# Tuning a minibinder against a pentatricopeptide repeat protein

The starting design is a 77-residue minibinder that lays three helices against a mitochondrial pentatricopeptide repeat-containing protein from the willow family, Salicaceae. All structures and binding effects here are computed predictions, with no experimental measurements behind them.

Target sequence: MEGDSCKPDVKTYAPLLKMCCRRKSIKLLKFLLSHMFKNNVSVDLGTYTLLVNELCMNGKLELACFYFQEAVLKGMVPMVKTFKALVEELEQKNMKEMKEKIEKLMFQARERNLA

Starting binder: MKTEKELRKEARKLIKKLKKDLDRVDYLENNKISDGDIKEIEKLDKKEDEYFEKLLKVKKKFENEEDFYELFEEVFN

Folding the sequences together gives this model.
């Protein structure tokens, strides 16, 4: 009857993700993200914000866009600061198609939240 | 039946193994990558998962979860 209770959830990862941001532990952050996805653990808006900002700072813009999109698809409205930082980096790297996608996603998220 | 001192020692050892493997993967990825390096990275990725999953089991035995997370800050600092 009792299956396993060792399955990680958001509460398992969140303290470690926040620690990584404070301690600049980028390698651990990347590991935690991979492990979360392998275990289908959903993330909240604060965690998506941290992910997008960290990946953006490390030049992993395609992954940053992926997580930005994930937040929007799950019904979240990304922070304006995060949106602007990502768009600026995409523009600097001449990733115009991806930039337009992020702008459309942000518009959709805000429009959905007002409806 | 491990004491808190023994649990901390076990957790610290596992966290150190995880960090060592993460550092090795980072080194391999930042240098010219050969087919042999790719296979090494794949083996290390599996070991990292194993260490972390063992750490999650050890975490459940801690009376205070904050003490467990402090060990991560200690090692990754």
């Amino acid at each position: 009857m009792e299956g396993d209770s060792c399955k990680p959830d958001v509460k398992t990862y969140a303290p470690l993700l926040k620690m990584c941001c404070r301690r600049k532990s980028i390698k651990l952050l990347k590991f935690l993200l991979s492990h979360m996805f392998k275990n289908n653990v959903s993330v909240d808006l604060g965690t998506y914000t941290l992910l997008v900002n960290e990946l953006c700072m490390n030049g992993k813009l395609e992954l940053a866009c992926f997580y930005f999109q994930e937040a929007v698809l799950k019904g979240m409205v990304p922070m304006v600061k995060t949106f602007k930082a990502l768009v600026e980096e995409l523009e600097q790297k001449n990733m115009k198609e991806m930039k337009e996608k992020i702008e459309k996603l942000m518009f959709q998220a805000r429009e959905r939240n007002l409806a | 039946m491990k004491t808190e001192k023994e649990l901390r020692k076990e957790a610290r050892k596992l966290i150190k193994k995880l960090k060592k493997d993460l550092d090795r993967v980072d080194y391999l990825e930042n240098n010219k990558i050969s087919d042999g390096d790719i296979k090494e990275i794949e083996k290390l990725d599996k070991k990292e998962d194993e260490y972390f999953e063992k750490l999650l089991k050890v975490k459940k035995k801690f009376e205070n979860e904050e003490d467990f997370y402090e060990l991560f800050e200690e090692v990754f600092n």

From the binder's second helix, F52 nestles among target Y13, L16, F31, L32 and H35, while D49 forms a salt bridge with target K38. The first helix sets L22 and D26 against target K27. The third spreads Y69, F72 and F76 over target P15, L16 and L28, and pairs E73 with target R22 and R23.

Each step makes substitutions in the template, meaning the best binder so far.

## 1. L22Q, D23A and E53D

With L22Q, D23A and E53D, predicted affinity falls sharply. In the template, L22 rests against target K27, L28 and F31, D23 grazes K27, and E53 hydrogen-bonds to target H35. Glutamine may be too polar for that patch, or aspartate too short, but the variant has no reliable pose to check.

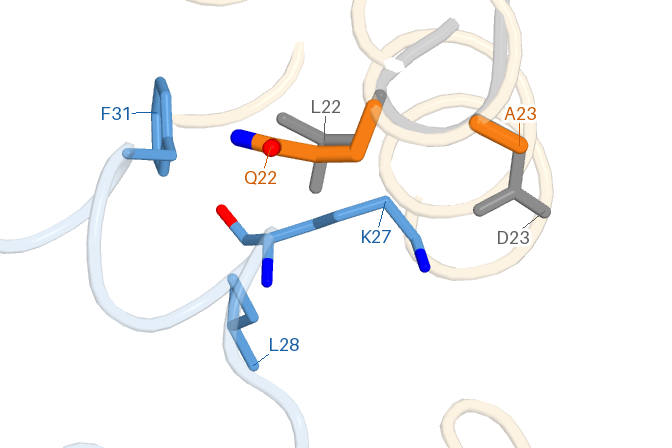
L22Q and D23A laid onto the template's pose, with old side chains in gray, new ones in orange, and target K27, L28 and F31 in blue. Throughout, dashed lines are the polar contacts of just the one model drawn; some don't hold up in repeat predictions, and the text doesn't count them.

## 2. E42K, F52I and F72Y

Compared with the template, E42K, F52I and F72Y produce far looser predicted binding. Binder E42 has no lasting contact, so suspicion falls on the phenylalanines. Isoleucine probably cannot fill F52's pocket, and tyrosine adds a hydroxyl where F72 meets target L16. No dependable pose emerges.

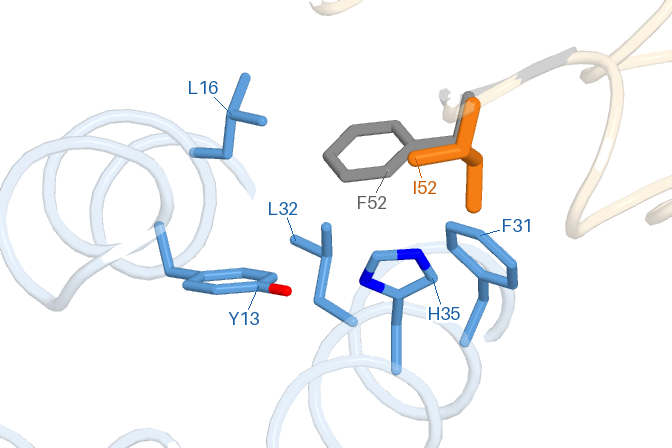
F52I overlaid on the template's pose, among target Y13, L16, F31, L32 and H35.

## 3. F52I, F72Y and F76M

The F52I, F72Y and F76M form is predicted to perform far worse than the template. It cannot be placed with confidence. Methionine replaces the ring that lay against target L28, but F52I and F72Y recur from step 2, making that pair the likelier cause.

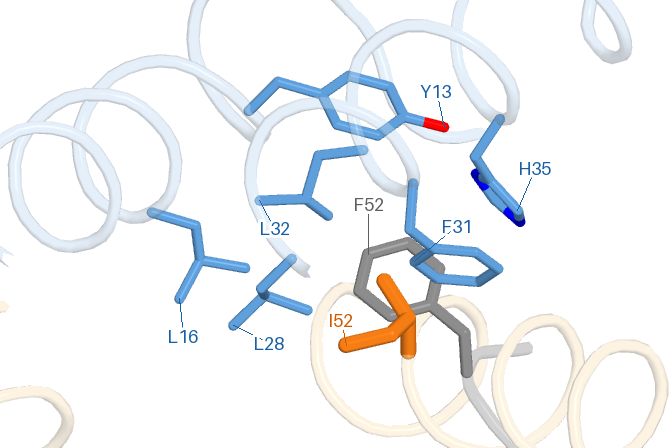
F52I with target Y13, L16, L28, F31, L32 and H35.

## 4. D49T and K57R

Together, D49T and K57R appear to improve predicted binding. On the second helix, position 49 gives up its salt bridge with target K38, and the threonine only brushes target F31 and H35. Position 57 has no steady contact before or after.

Elsewhere, binder F72 gains contact with target L28, and binder E73 and N77 settle against target R23. A snugger fit may outweigh the lost charge pair, though neither substitution can be credited alone. This variant becomes the template.

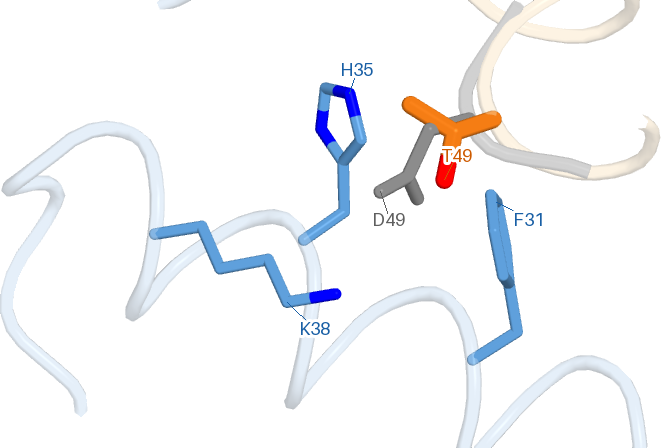
D49T beside target F31, H35 and K38.

## 5. D26T, F52T and Y69F

Were the binder to take on D26T, F52T and Y69F, the expected result would be a large loss of binding. The threonines remove the charge that pairs with target K27 and the ring that fills the pocket. Y69F keeps a ring for target P15 and L16 but drops the hydroxyl, the likely source of a hydrogen bond to the target's T12 backbone. With no trustworthy pose, these costs remain entangled.

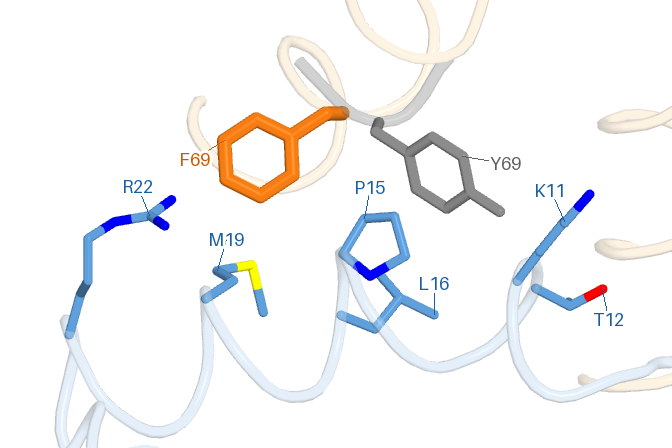
Y69F laid onto the template's pose near target T12, P15 and L16.

## 6. F52Q, E73Y and N77D

Carrying F52Q, E73Y and N77D, the binder is predicted to bind far worse than the template. Its pose shifts. Binder Q52 hydrogen-bonds to target H35 and the F31 backbone but abandons Y13, L16 and L32. Binder Y73 lies against target P15 and M19 without the salt bridges to R22 and R23, and D77 loses the asparagine's contacts with target R23 and S25.

New contacts arise, including a salt bridge from binder D23 to target R23, but apparently do not repay the lost burial and charge pairing.

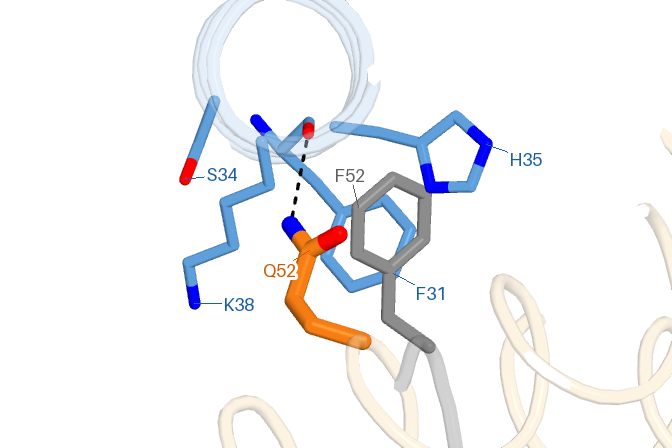
F52Q with the old binder laid onto the new pose, beside target F31, S34, H35 and K38.

## 7. L22M and L56T

With L22M and L56T, computed affinity worsens greatly. The template's L22 touches target K27 and L28, while its L56 covers target P8. Methionine is more flexible than leucine, and threonine is smaller and more polar, so either could loosen the packing. No credible pose is available to distinguish them.

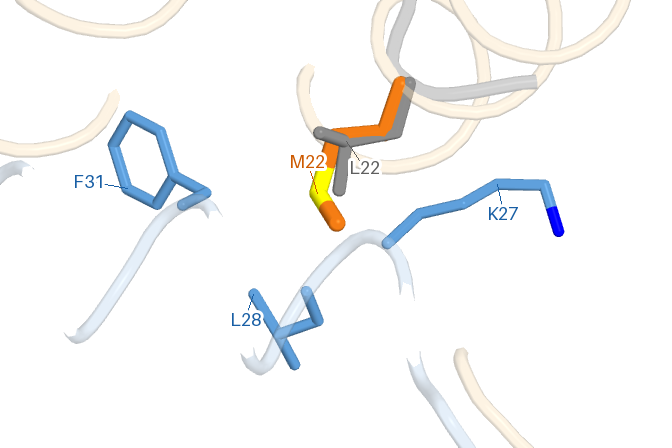
L22M overlaid on the template's pose beside target K27, L28 and F31.

## 8. R57Q and E73R

R57Q and E73R produce looser predicted binding than the template. Position 57 still makes no steady contact. On the third helix, R73 keeps touching target M19 but loses the salt bridges to R22 and R23. Putting a positive charge beside two arginines is the probable cost, and a new salt bridge from binder E29 to target K27 does not appear to offset it.

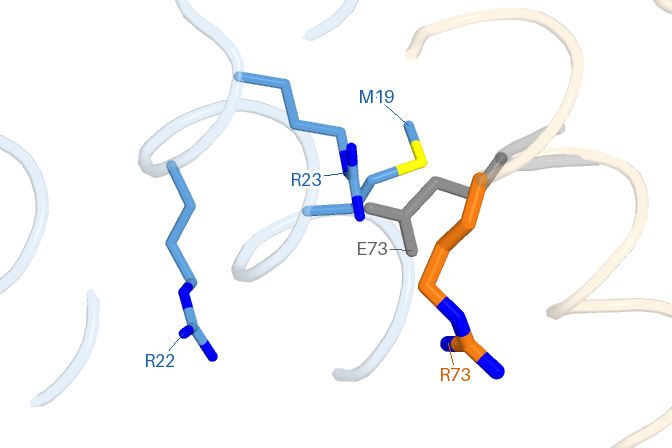
E73R with target M19, R22 and R23.

## 9. T49D and F72Y

The T49D and F72Y form is modelled as performing far worse than the template. It has no reliable pose. T49D merely restores an aspartate that the starting design accommodates, which points toward F72Y. The template's F72 sits against target L16, M19 and L28, where a hydroxyl would probably shed its water without finding a good hydrogen-bond partner.

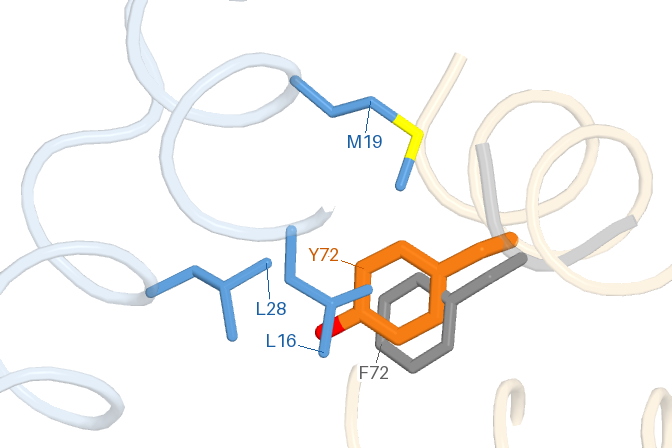
F72Y among target L16, M19 and L28.

## 10. D26E, R57Q and F72R

D26E, R57Q and F72R appear to impair predicted binding severely. No convincing pose is found. Arginine brings a charge to the greasy patch that F72 occupies, making it the leading suspect, although lengthening binder D26 could also disturb its salt bridge with target K27.

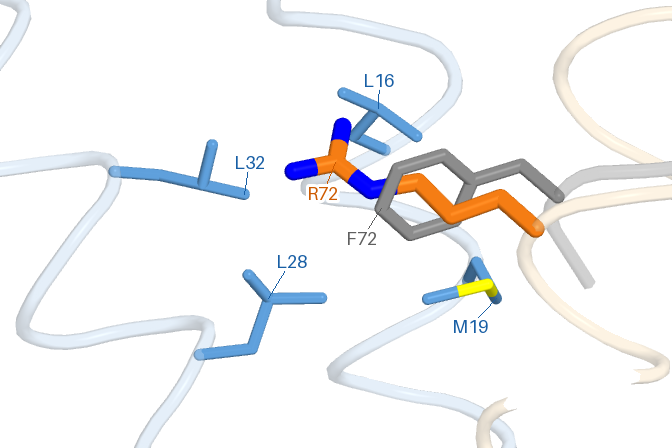
F72R laid onto the template's pose among target L16, M19, L28 and L32.

## 11. L22K, F52Y and Y69T

Taking on L22K, F52Y and Y69T would bring a large predicted loss of binding. Each helix has a contact altered: lysine arrives beside the like-charged target K27, a hydroxyl is added to the ring in the largely nonpolar pocket, and the ring over target P15 and L16 disappears. Any could contribute, and the variant's placement is uncertain.

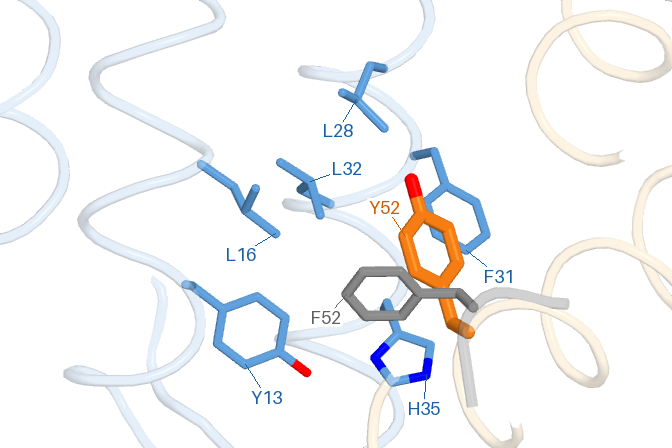
F52Y overlaid on the template's pose among target Y13, L16, F31, L32 and H35.

## 12. D26E, K59R and F76E

Carrying D26E, K59R and F76E, the binder is expected to bind far worse than the template. The first two preserve charge, at positions that respectively pair with target K27 and skim target T12. F76E is more drastic, replacing a ring against target L28 with a carboxylate. It seems the likeliest cause, but no firm pose supports that, and D26E also features in step 10.

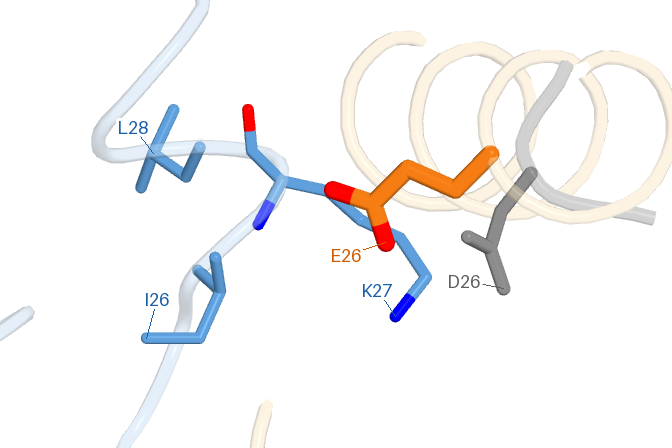
D26E laid onto the template's pose near target I26, K27 and L28.

## 13. D23E and E48N

With D23E and E48N, predicted affinity stays about the same. Binder position 23 still only grazes target K27, and N48 leans on target F31 as the glutamate did, suggesting some latitude at both sites. A salt bridge appears between binder D45 and target K38 without a clear overall benefit, and the template is unchanged.

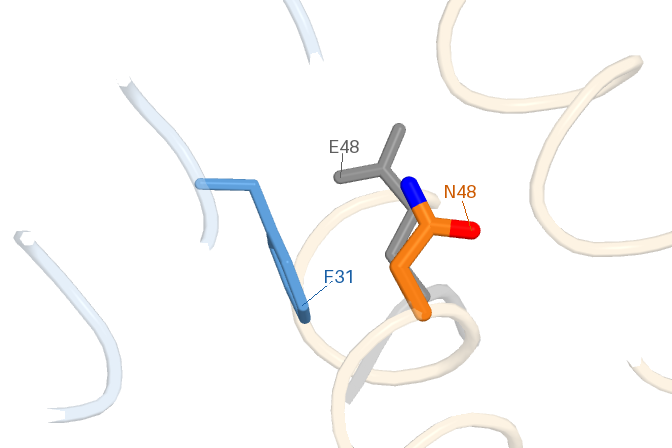
E48N beside target F31.

## 14. F72V and E73W

Relative to the template, F72V and E73W produce far looser computed binding. Valine is nonpolar but probably too short to span target L16, M19 and L28. Tryptophan adds bulk while removing the charge that engages target R22 and R23. The variant has no dependable pose, so both explanations are tentative.

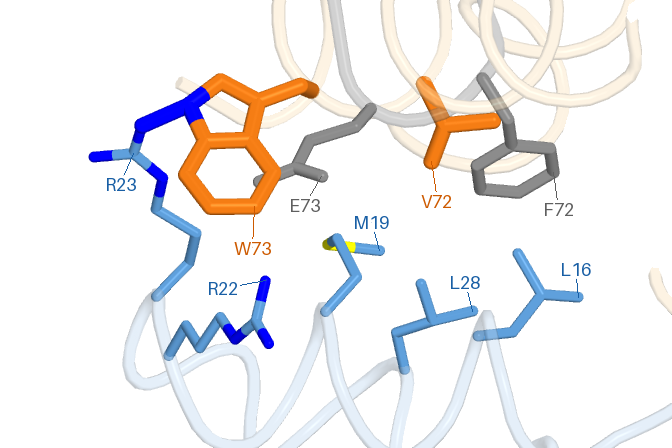
E73W and F72V with target L16, M19, R22, R23 and L28.

## 15. K13E, E48A and E53N

The K13E, E48A and E53N form is predicted to perform better than the template. Binder A48 still touches target F31, N53 keeps the hydrogen bond to target H35, and position 13 remains without a steady partner.

The first helix gains contacts: L18 with target F31, V25 with target K27, and a hydrogen bond from D26 to target S25. Meanwhile, the packing gained in step 4 recedes. Smaller, neutral side chains near target F31 and H35 may let the binder settle differently, though no single substitution is isolated. All three enter the template.

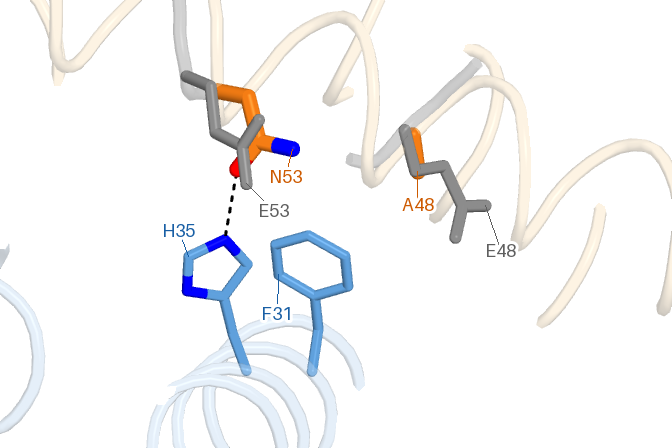
E53N and E48A beside target F31 and H35.

## 16. A48W, K60E and F76Q

Were the binder to adopt A48W, K60E and F76Q, predicted binding would drop steeply. Tryptophan may crowd target F31, K60E reverses a charge next to target C6, and glutamine offers a polar amide where F76 covered target M19 and L28. Without a reliable pose, the blame cannot be divided.

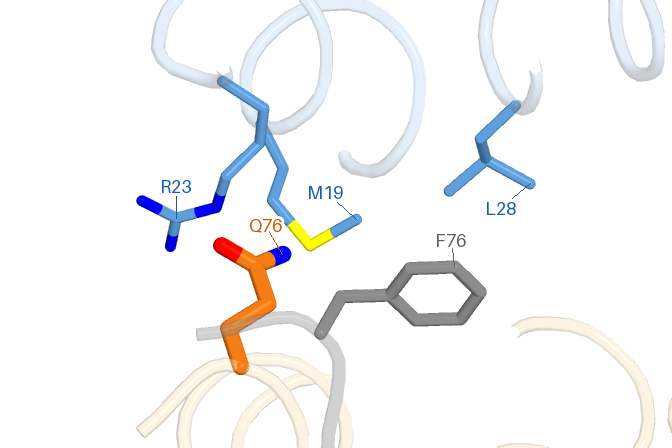
F76Q overlaid on the template's pose near target M19, R23 and L28.

## The final design and what the target wants

The best design is the template from step 15, carrying K13E, E48A, D49T, E53N and K57R. It is predicted to bind far better than the start, with a confidently modelled interface.

Final binder: MKTEKELRKEARELIKKLKKDLDRVDYLENNKISDGDIKEIEKLDKKATEYFNKLLRVKKKFENEEDFYELFEEVFN

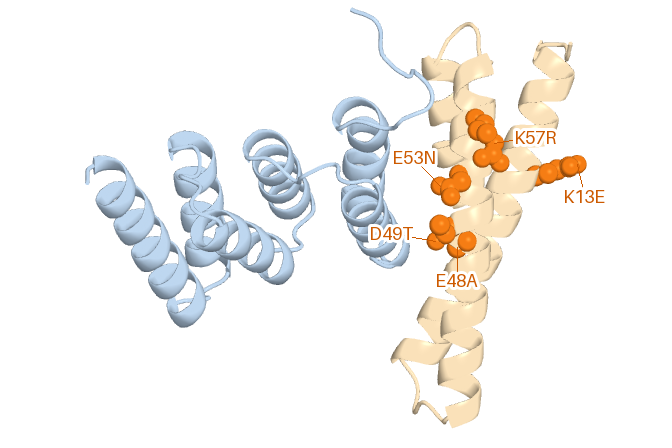
The final complex, with the target in pale blue, the binder in pale orange, and side chains that differ from the start as orange spheres.

The predictions favor a core of binder phenylalanines: F52 among target Y13, L16, F31, L32 and H35, with F72 and F76 across target L16, M19 and L28. Every variant that replaces one fares far worse, even with tyrosine, although each carries other substitutions too. On similarly mixed evidence, they favor keeping the binder's leucines at 22 and 56, and Y69 with its hydrogen bond to the target backbone.

Around that core, the favored design answers the target's positive charges with acids: E73 for target R22 and R23, D26 and E29 near target K27, and D45 for target K38. Beside target F31 and H35, it instead uses small, neutral residues at 48, 49 and 53, keeping a hydrogen bond to the histidine. The predictions argue against shrinking the core rings, adding hydroxyls or charges among them, or facing the target's arginines with another positive charge.